Designing a minibinder against a Paracoccaceae Tat pathway signal sequence domain protein

A phenylalanine sits on a strand of the target, a Tat pathway signal sequence domain protein from Paracoccaceae, in a site it shares with valines, glutamines and a glutamate. None of the binders here has been made or assayed; structures and outcomes alike are computed.

Target sequence: MVRHGMCAVVAFAITAGAAQAQDLQIALNTVEAQPEACRLTFVADNGTGIDISRLVVEAVMFTTAGQVAQFTLFDFAALPIGRQRVRQFDVAGLACPDLGQVLLNGVATCDGADPAVCAAALKPASSVDGIEVAG

Starting binder, 84 residues: EIETLEEFLKKYFDEDFIEKAKEELKEVKKSGKPLNKKFEKVKFKGEEKTVYLHLLYKEKDDTYRLLIQVNKPNDFIKGTVKLN

Predicted starting complex, target first:
Amino acid sequence: MVRHGMCAVVAFAITAGAAQAQDLQIALNTVEAQPEACRLTFVADNGTGIDISRLVVEAVMFTTAGQVAQFTLFDFAALPIGRQRVRQFDVAGLACPDLGQVLLNGVATCDGADPAVCAAALKPASSVDGIEVAG
Amino acid sequence: EIETLEEFLKKYFDEDFIEKAKEELKEVKKSGKPLNKKFEKVKFKGEEKTVYLHLLYKEKDDTYRLLIQVNKPNDFIKGTVKLN
Repeated sequence: MVRHGMCAVVAFAITAGAAQAQDLQIALNTVEAQPEACRLTFVADNGTGIDISRLVVEAVMFTTAGQVAQFTLFDFAALPIGRQRVRQFDVAGLACPDLGQVLLNGVATCDGADPAVCAAALKPASSVDGIEVAG
Repeated sequence: EIETLEEFLKKYFDEDFIEKAKEELKEVKKSGKPLNKKFEKVKFKGEEKTVYLHLLYKEKDDTYRLLIQVNKPNDFIKGTVKLN
């Protein structure tokens, strides 16, 4: 009688198709003081797999005290698949040290997809200490 | 669904502010630029407050995004409205 320790067959039936995040990353890279404005520089990275010929985002700027300083539109223009783009916006009447948060509040325009699809794909990020980007 | 500006604002404000806000919607549509404007001594739920009106016009569907902050930072009223 041969006693044999069989290696357990480990079923690797994890076919969880990775829910691949199809990200439309909108990252605040820098802020720079301007006369009577704060200039925001964003890096946009379209990882959605859909060419976007125009993206317009509703944005809310909050002060560090939580006061809405401005509600405006950021026109990111064209965002080709898999390409980074740099877009700059001057926020009038706001000193950069007073900026506490940028809220990507919604998608007003997304040419190439439904605005709701673009909104669901938004991935906000910030490289600027003390300033959050949410959405 | 999308309320008119009047239907939306009458929940919180009197007719005086509503009429002023209607004029601001007309102006933001005409200019195409965001509006960010302060109004003092506005009746909000029966009390005089400072109100910050923020408006965006959405050309594709002829609607307006509005964000209203009332005198203290924690009171926000937001929505999408049409003029008429």

That phenylalanine is target F71, and the starting binder meets it mainly with strand residues. Each candidate makes substitutions in the template, meaning the best binder so far, and is compared with it.

Problem: Binder H54 rests against target V68 and F71, and binder L56 against target E58, F71, T72 and L73. Is H54→L/L56→Q a good idea or a bad idea for binding?

Solution: A bad idea; predicted binding drops. The candidate has no reliable placement on the target. A polar amide may suit the surface around target F71 and L73 poorly, but the two substitutions cannot be separated here.

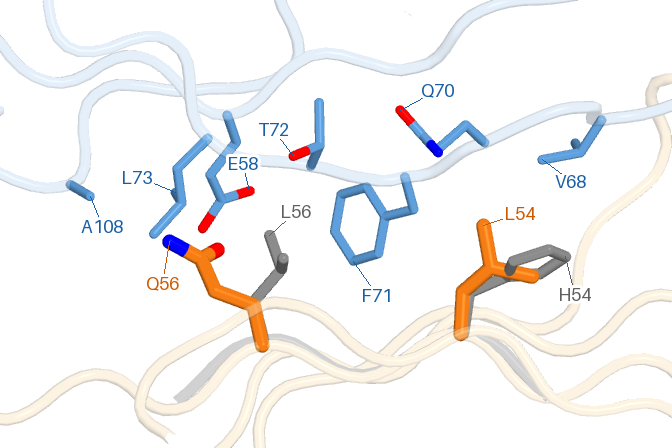
H54→L/L56→Q overlaid on the template's pose, with old side chains gray, new ones orange, and target residues including V68, F71 and L73 blue. These views use one predicted model apiece and draw its polar contacts as dashes; the text goes by what most predictions agree on, which may be fewer bonds.

Problem: Binder L67, on the fifth strand, touches target V60, V68 and F71. Does L67→Q strengthen the binder's hold?

Solution: No, predicted binding gets much weaker. No convincing complex emerges, probably because glutamine gives up contact with water to lie among nonpolar side chains that offer no hydrogen bonds in return.

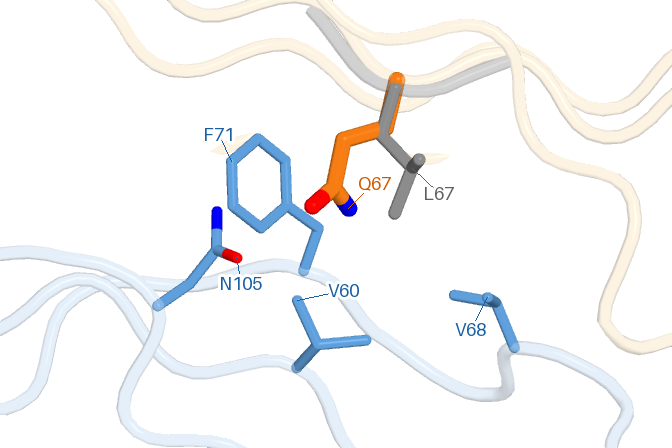
L67→Q overlaid on the template's pose, beside target V60, V68, F71 and N105.

Problem: Binder K26 lies on a helix with no lasting target contact, while binder F76 reaches from a loop to target F62 and V68. Does K26→E/F76→L make the binder stickier?

Solution: Yes, it is predicted to be stickier, and it becomes the template. Binder L76 touches only target F62, and binder E26 stays out of the interface. A smaller side chain may fit more easily, or the charge reversal may help indirectly; the contacts do not say which.

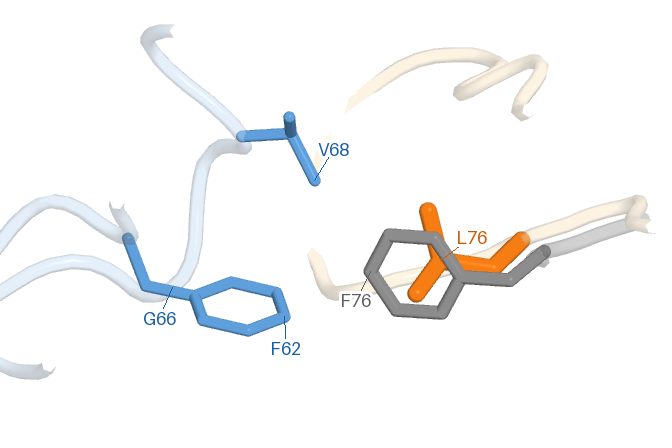
F76→L beside target F62, G66 and V68.

Problem: Binder H54 meets target V68 and F71, and the new L76 meets target F62. How does H54→Y/L76→E fare against the template?

Solution: It fares far worse in the prediction. Its position on the target is uncertain. Tyrosine may crowd the interface, glutamate may be a poor neighbor for the ring of target F62, or both.

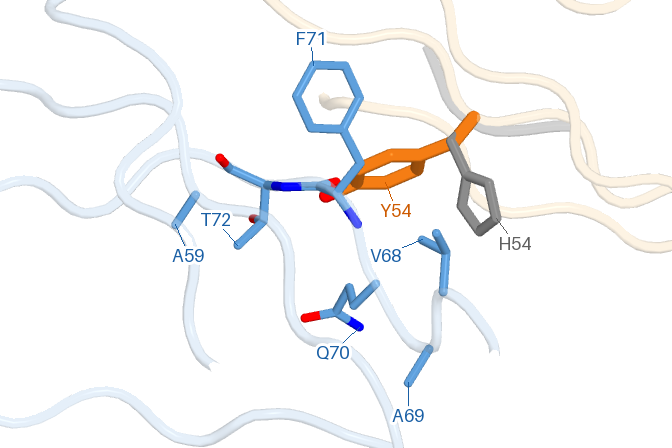
H54→Y overlaid on the template's pose, near target V68, Q70 and F71.

Problem: Binder I77, on the sixth strand, makes no regular target contact, whereas H54 lies on target V68 and F71. What about H54→L/I77→L: good idea or bad?

Solution: Bad; computed affinity falls sharply. No dependable binding geometry remains. Leucine seems chemically suited to target V68 and F71, so the contacts leave this loss unexplained.

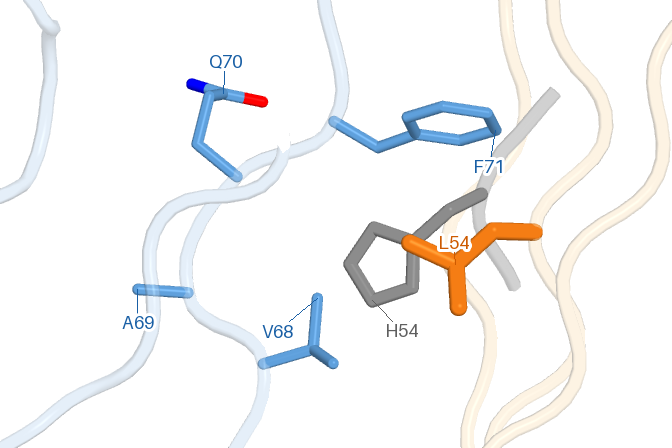
H54→L with target V68, A69, Q70 and F71.

Problem: Binder Q69 hydrogen-bonds to the backbone of target G66 and V68, and both touches and bonds to target Q67. Binder H54 still meets target V68 and F71. Does H54→L/Q69→I tighten the grip?

Solution: No, the modelled grip is much weaker. The candidate cannot be placed with confidence. Isoleucine's side chain cannot form glutamine's hydrogen bonds, a plausible cause, although it is not the only change.

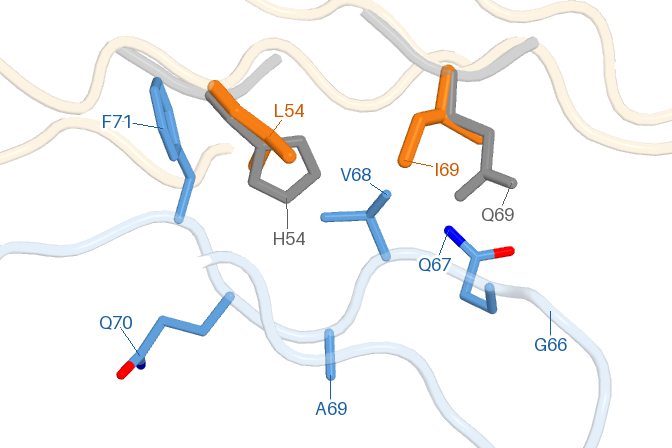
H54→L/Q69→I overlaid on the template's pose, near target G66, Q67, V68 and F71.

Problem: Binder L67 now rests on target V60 and F71, while Q69 bonds to the target loop from G66 to V68. Is the binder stickier with L67→T/Q69→I?

Solution: No, it is expected to be far less sticky. It finds no clear bound arrangement. Shortening a nonpolar side chain and removing a hydrogen-bonding amide could each contribute.

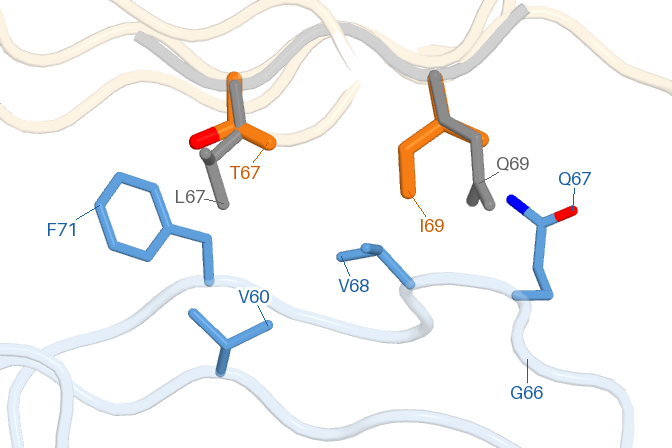
L67→T/Q69→I overlaid on the template's pose, near target V60, Q67, V68 and F71.

Problem: Binder E24 is a helix residue with no consistent target partner, and H54 contacts target V68 and F71. How does E24→Y/H54→L compare with the template?

Solution: It is predicted to fare far worse. The complex is poorly defined, and the contacts do not reveal whether one substitution or the combination is responsible.

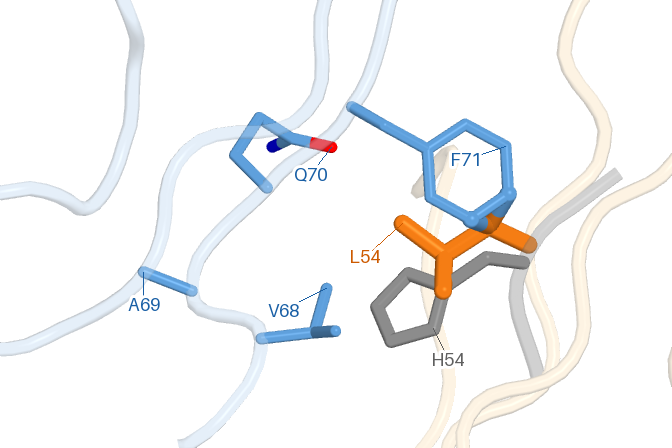
H54→L next to target V68, A69, Q70 and F71.

Problem: Binder K58 sits on the fourth strand without a persistent target contact. Is K58→N a good or a bad idea?

Solution: A good idea; predicted affinity rises, and this candidate becomes the template. Binder N58 has no regular partner either. Elsewhere, binder Y52 loses its contact with target Q67, and binder Q69 its hydrogen bonds to target Q67 and the G66 backbone. These changes do not explain the gain.

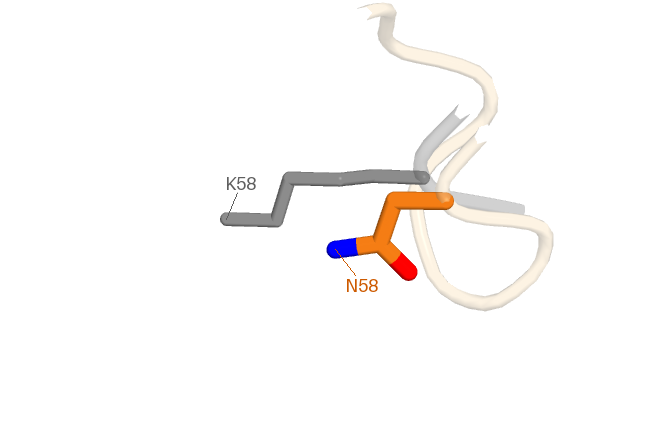
K58→N, with no target residue near enough to draw.

Problem: Binder N36 touches target Q70 and hydrogen-bonds to the backbone of target F71, a residue that binder L66 only grazes. Does N36→H/L66→T strengthen binding?

Solution: No, computed binding weakens greatly. The candidate has no trustworthy position on the target. Histidine may miss the geometry of asparagine's hydrogen bond, or threonine may unsettle the binder's fifth strand.

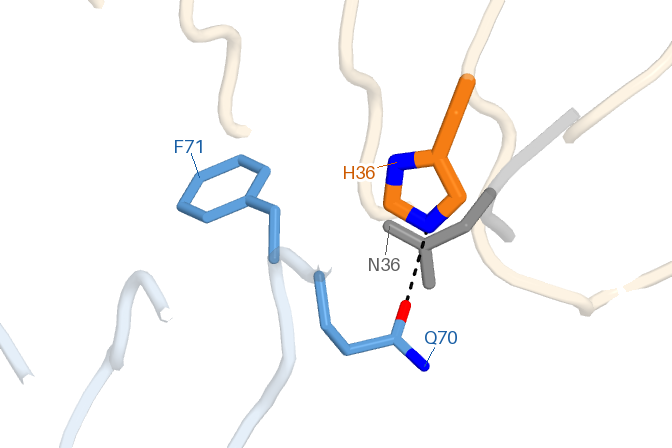
N36→H beside target Q70 and F71.

Problem: Binder L56 extends from the fourth strand to target E58, F71, T72 and L73. Does L56→N make for a stickier binder?

Solution: No, the prediction is a much less sticky one. No well-defined complex forms in the model. Asparagine is branched much like leucine but polar, which suggests that this patch needs a hydrophobic partner.

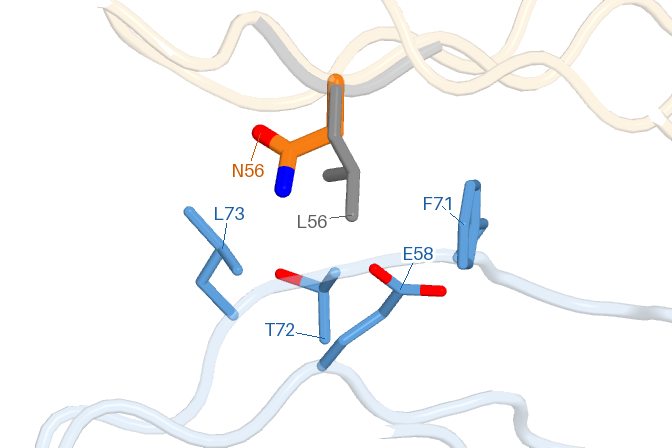
L56→N overlaid on the template's pose, among target E58, F71, T72 and L73.

Problem: With binder L56 still against target E58, F71, T72 and L73, how does L56→Q fare on its own?

Solution: Far worse than the template, by prediction. Its placement is again unreliable. Extra length does not rescue the amide, supporting the inference that polarity is the trouble beside target F71 and L73.

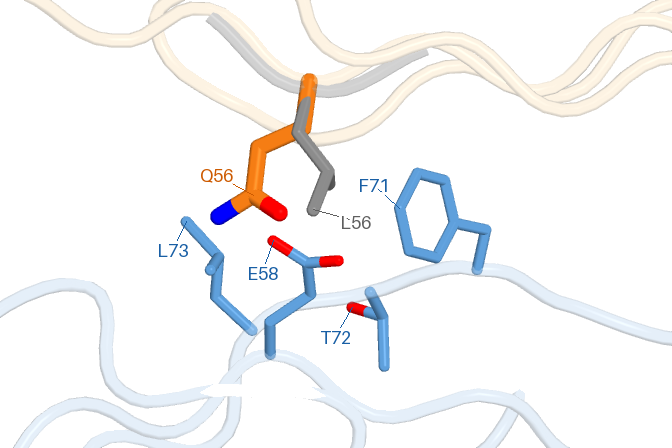
L56→Q overlaid on the template's pose, among target E58, F71, T72 and L73.

Problem: Binder N36 engages target Q70 and the F71 backbone, while binder K60, in a loop, brushes target A108 and T109. Good idea or bad: N36→R/K60→L?

Solution: Bad; expected binding drops steeply. The binder shifts, its R36 has no stable partner, and its L60 lies against target R54 and T109. New contacts include a salt bridge from binder K78 to target E58, but binder P34, L56 and Q69 stop packing against target T72, E58 and Q67, respectively. Arginine may be too long to keep the backbone bond that helps align the binder, though the loop substitution could also drive the shift.

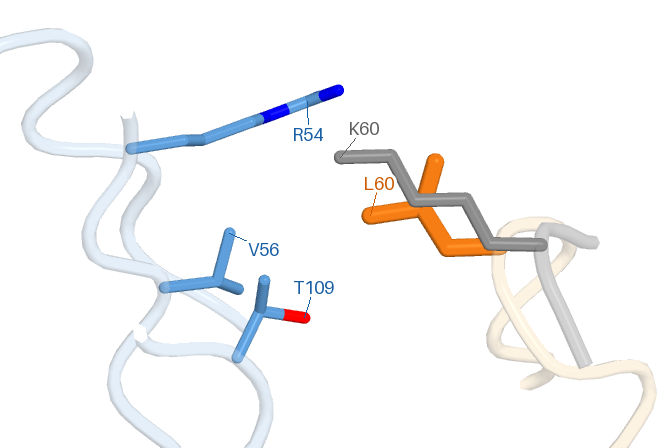
K60→L near target R54, V56 and T109, with the old binder overlaid on the new pose.

Problem: Binder H54 leans on target V68 and F71, and binder L66 just skims that same F71. Does H54→L/L66→M strengthen the hold?

Solution: Yes, predicted binding strengthens, and both substitutions enter the template. Binder L54 reaches target V60 as well as V68 and F71, while binder M66 has no lasting target contact. Binder P34 and N36 gain packing against target F71, and binder Y52 hydrogen-bonds to target Q67. In exchange, binder N36, L56 and R65 lose packing against target Q70, T72 and F71, respectively.

Fuller coverage of the nonpolar patch may help. Yet H54→L loses in every earlier pairing, so any benefit seems to depend on context, perhaps on methionine adjusting how the strands sit. Neither substitution earns the credit alone.

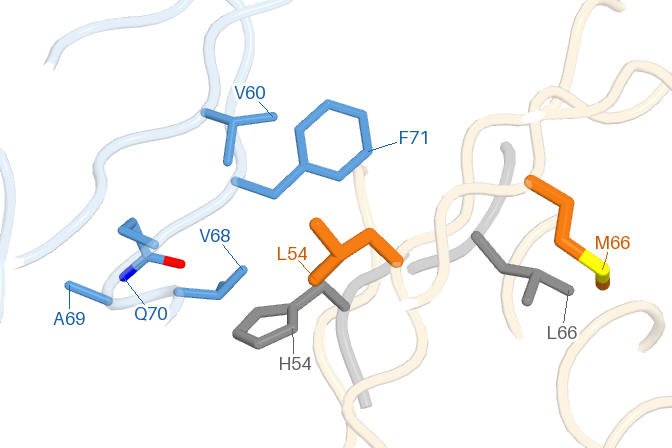
H54→L/L66→M with target V60, V68, Q70 and F71.

Problem: In this template, binder L67 touches target F71 and N105. Does L67→T add stickiness?

Solution: No, the candidate is modelled as less sticky. Binder T67 hydrogen-bonds to target N105 but no longer reaches F71. Binder Y52, P73 and K78 pick up contacts, while binder N36 loses its hold on target Q70 and F71. The new polar bond apparently cannot repay what is lost around the phenylalanine.

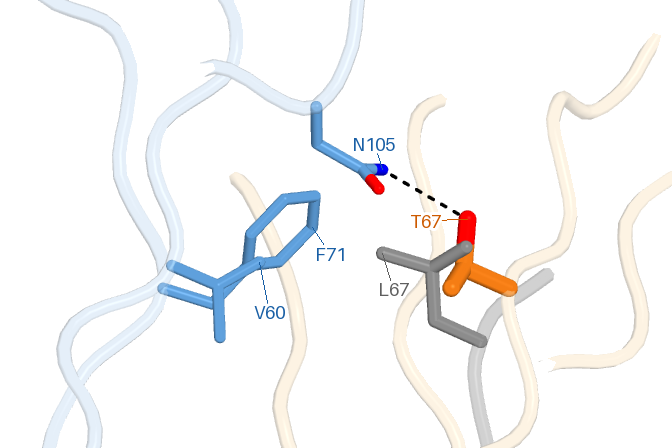
L67→T beside target V60, F71 and N105.

Problem: Binder D62, on the fifth strand, has no sustained contact with the target. How does D62→N fare?

Solution: It fares far worse than the template in the computation. No credible bound position is found. Aspartate might support the binder's own fold, but the interface contacts offer no explanation.

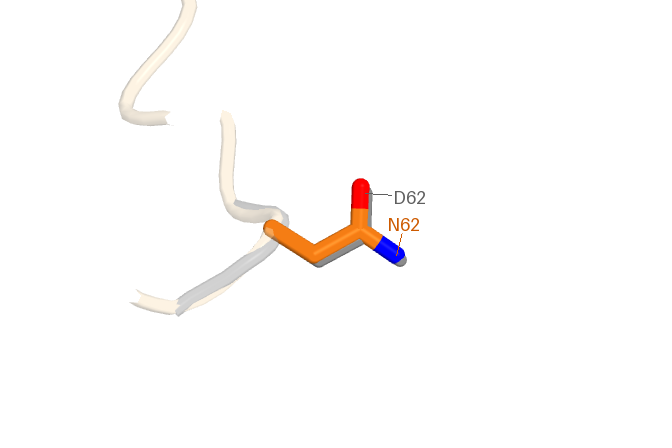
D62→N overlaid on the template's pose, with no target residue near enough to draw.

Problem: Binder L54 covers target V60, V68 and F71, and binder L67 meets target F71 and N105. Is L54→A/L67→T a good idea?

Solution: No, a bad one; predicted affinity falls a long way. The binding geometry becomes uncertain. Both replacements are shorter than leucine and probably leave the surface around target F71 poorly covered, although alanine's share is unknown.

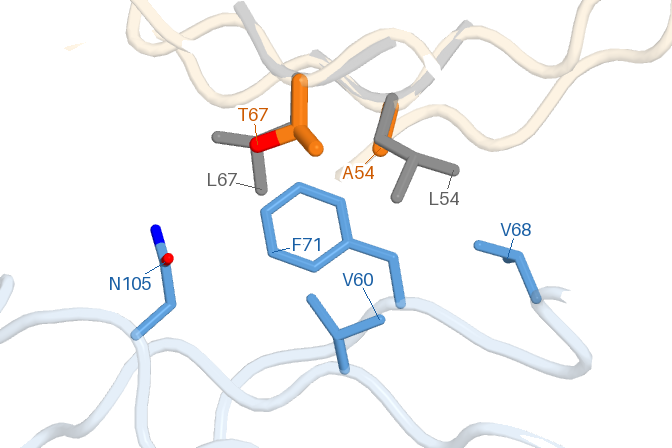
L54→A/L67→T overlaid on the template's pose, near target V60, V68, F71 and N105.

Problem: Binder Q69 lies against target Q67 and V68 and hydrogen-bonds to the backbone of target G66 and V68. Does Q69→I alone give a firmer hold?

Solution: No, the expected hold is much weaker. The candidate lacks a reliable placement, as do the earlier pairs containing this substitution. The target loop's backbone likely needs a hydrogen-bonding partner, which a hydrocarbon side chain cannot be.

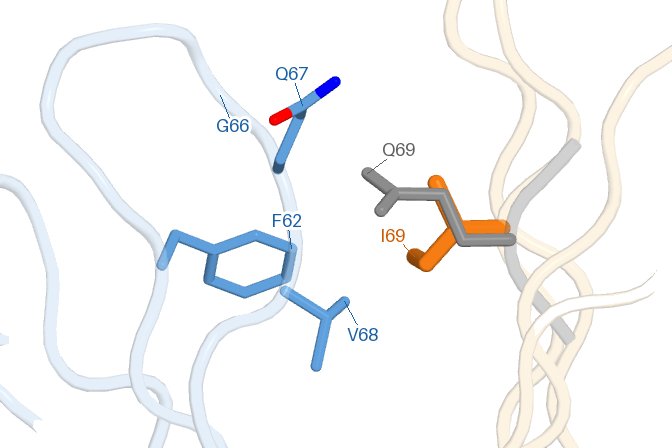
Q69→I overlaid on the template's pose, beside target F62, G66, Q67 and V68.

The best design overall carries K26→E/H54→L/K58→N/L66→M/F76→L. It is predicted to bind far better than the starting binder, and its interface is modelled with confidence.

Final sequence: EIETLEEFLKKYFDEDFIEKAKEELEEVKKSGKPLNKKFEKVKFKGEEKTVYLLLLYNEKDDTYRMLIQVNKPNDLIKGTVKLN

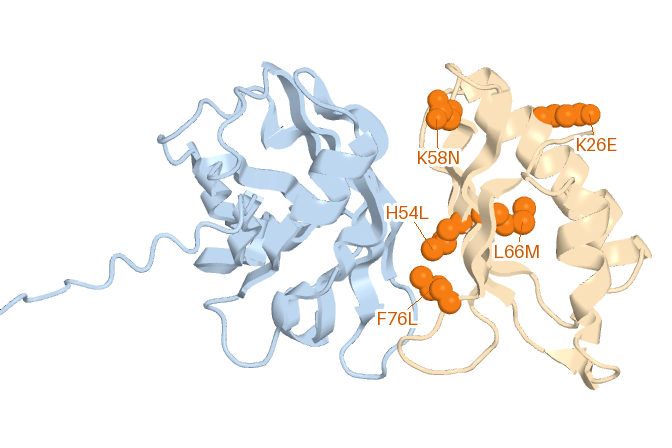
The whole final complex, with the target pale blue, the binder pale orange, and side chains that differ from the start as orange spheres.

The predictions favor a binder that surrounds target F71 with medium-sized nonpolar side chains. Binder L54, L56 and L67 all touch it, as does P34, and between them they extend to target V60, V68 and L73. Binder L76 continues the nonpolar surface onto target V60 and F62. Single substitutions support leucine at binder positions 56 and 67, whereas L54 is favored only together with M66, and L76 arrives together with E26.

Around this center, the predictions favor polar side chains that can bond to the target's backbone: binder Q69 for target G66 and V68 and, on less direct evidence, binder N36 for target F71. The final model also has a salt bridge from binder R65 to target E58, and hydrogen bonds from binder Y52, N74 and K78 to target Q67, Q101 and N105, respectively, though no candidate varies those positions.

In the binder, the predictions argue against polar side chains at 56 and 67, isoleucine in place of the amide at 69 and, more tentatively, larger side chains at 36. They also favor keeping N58 and D62, so a position without a lasting target contact should not be assumed free to change.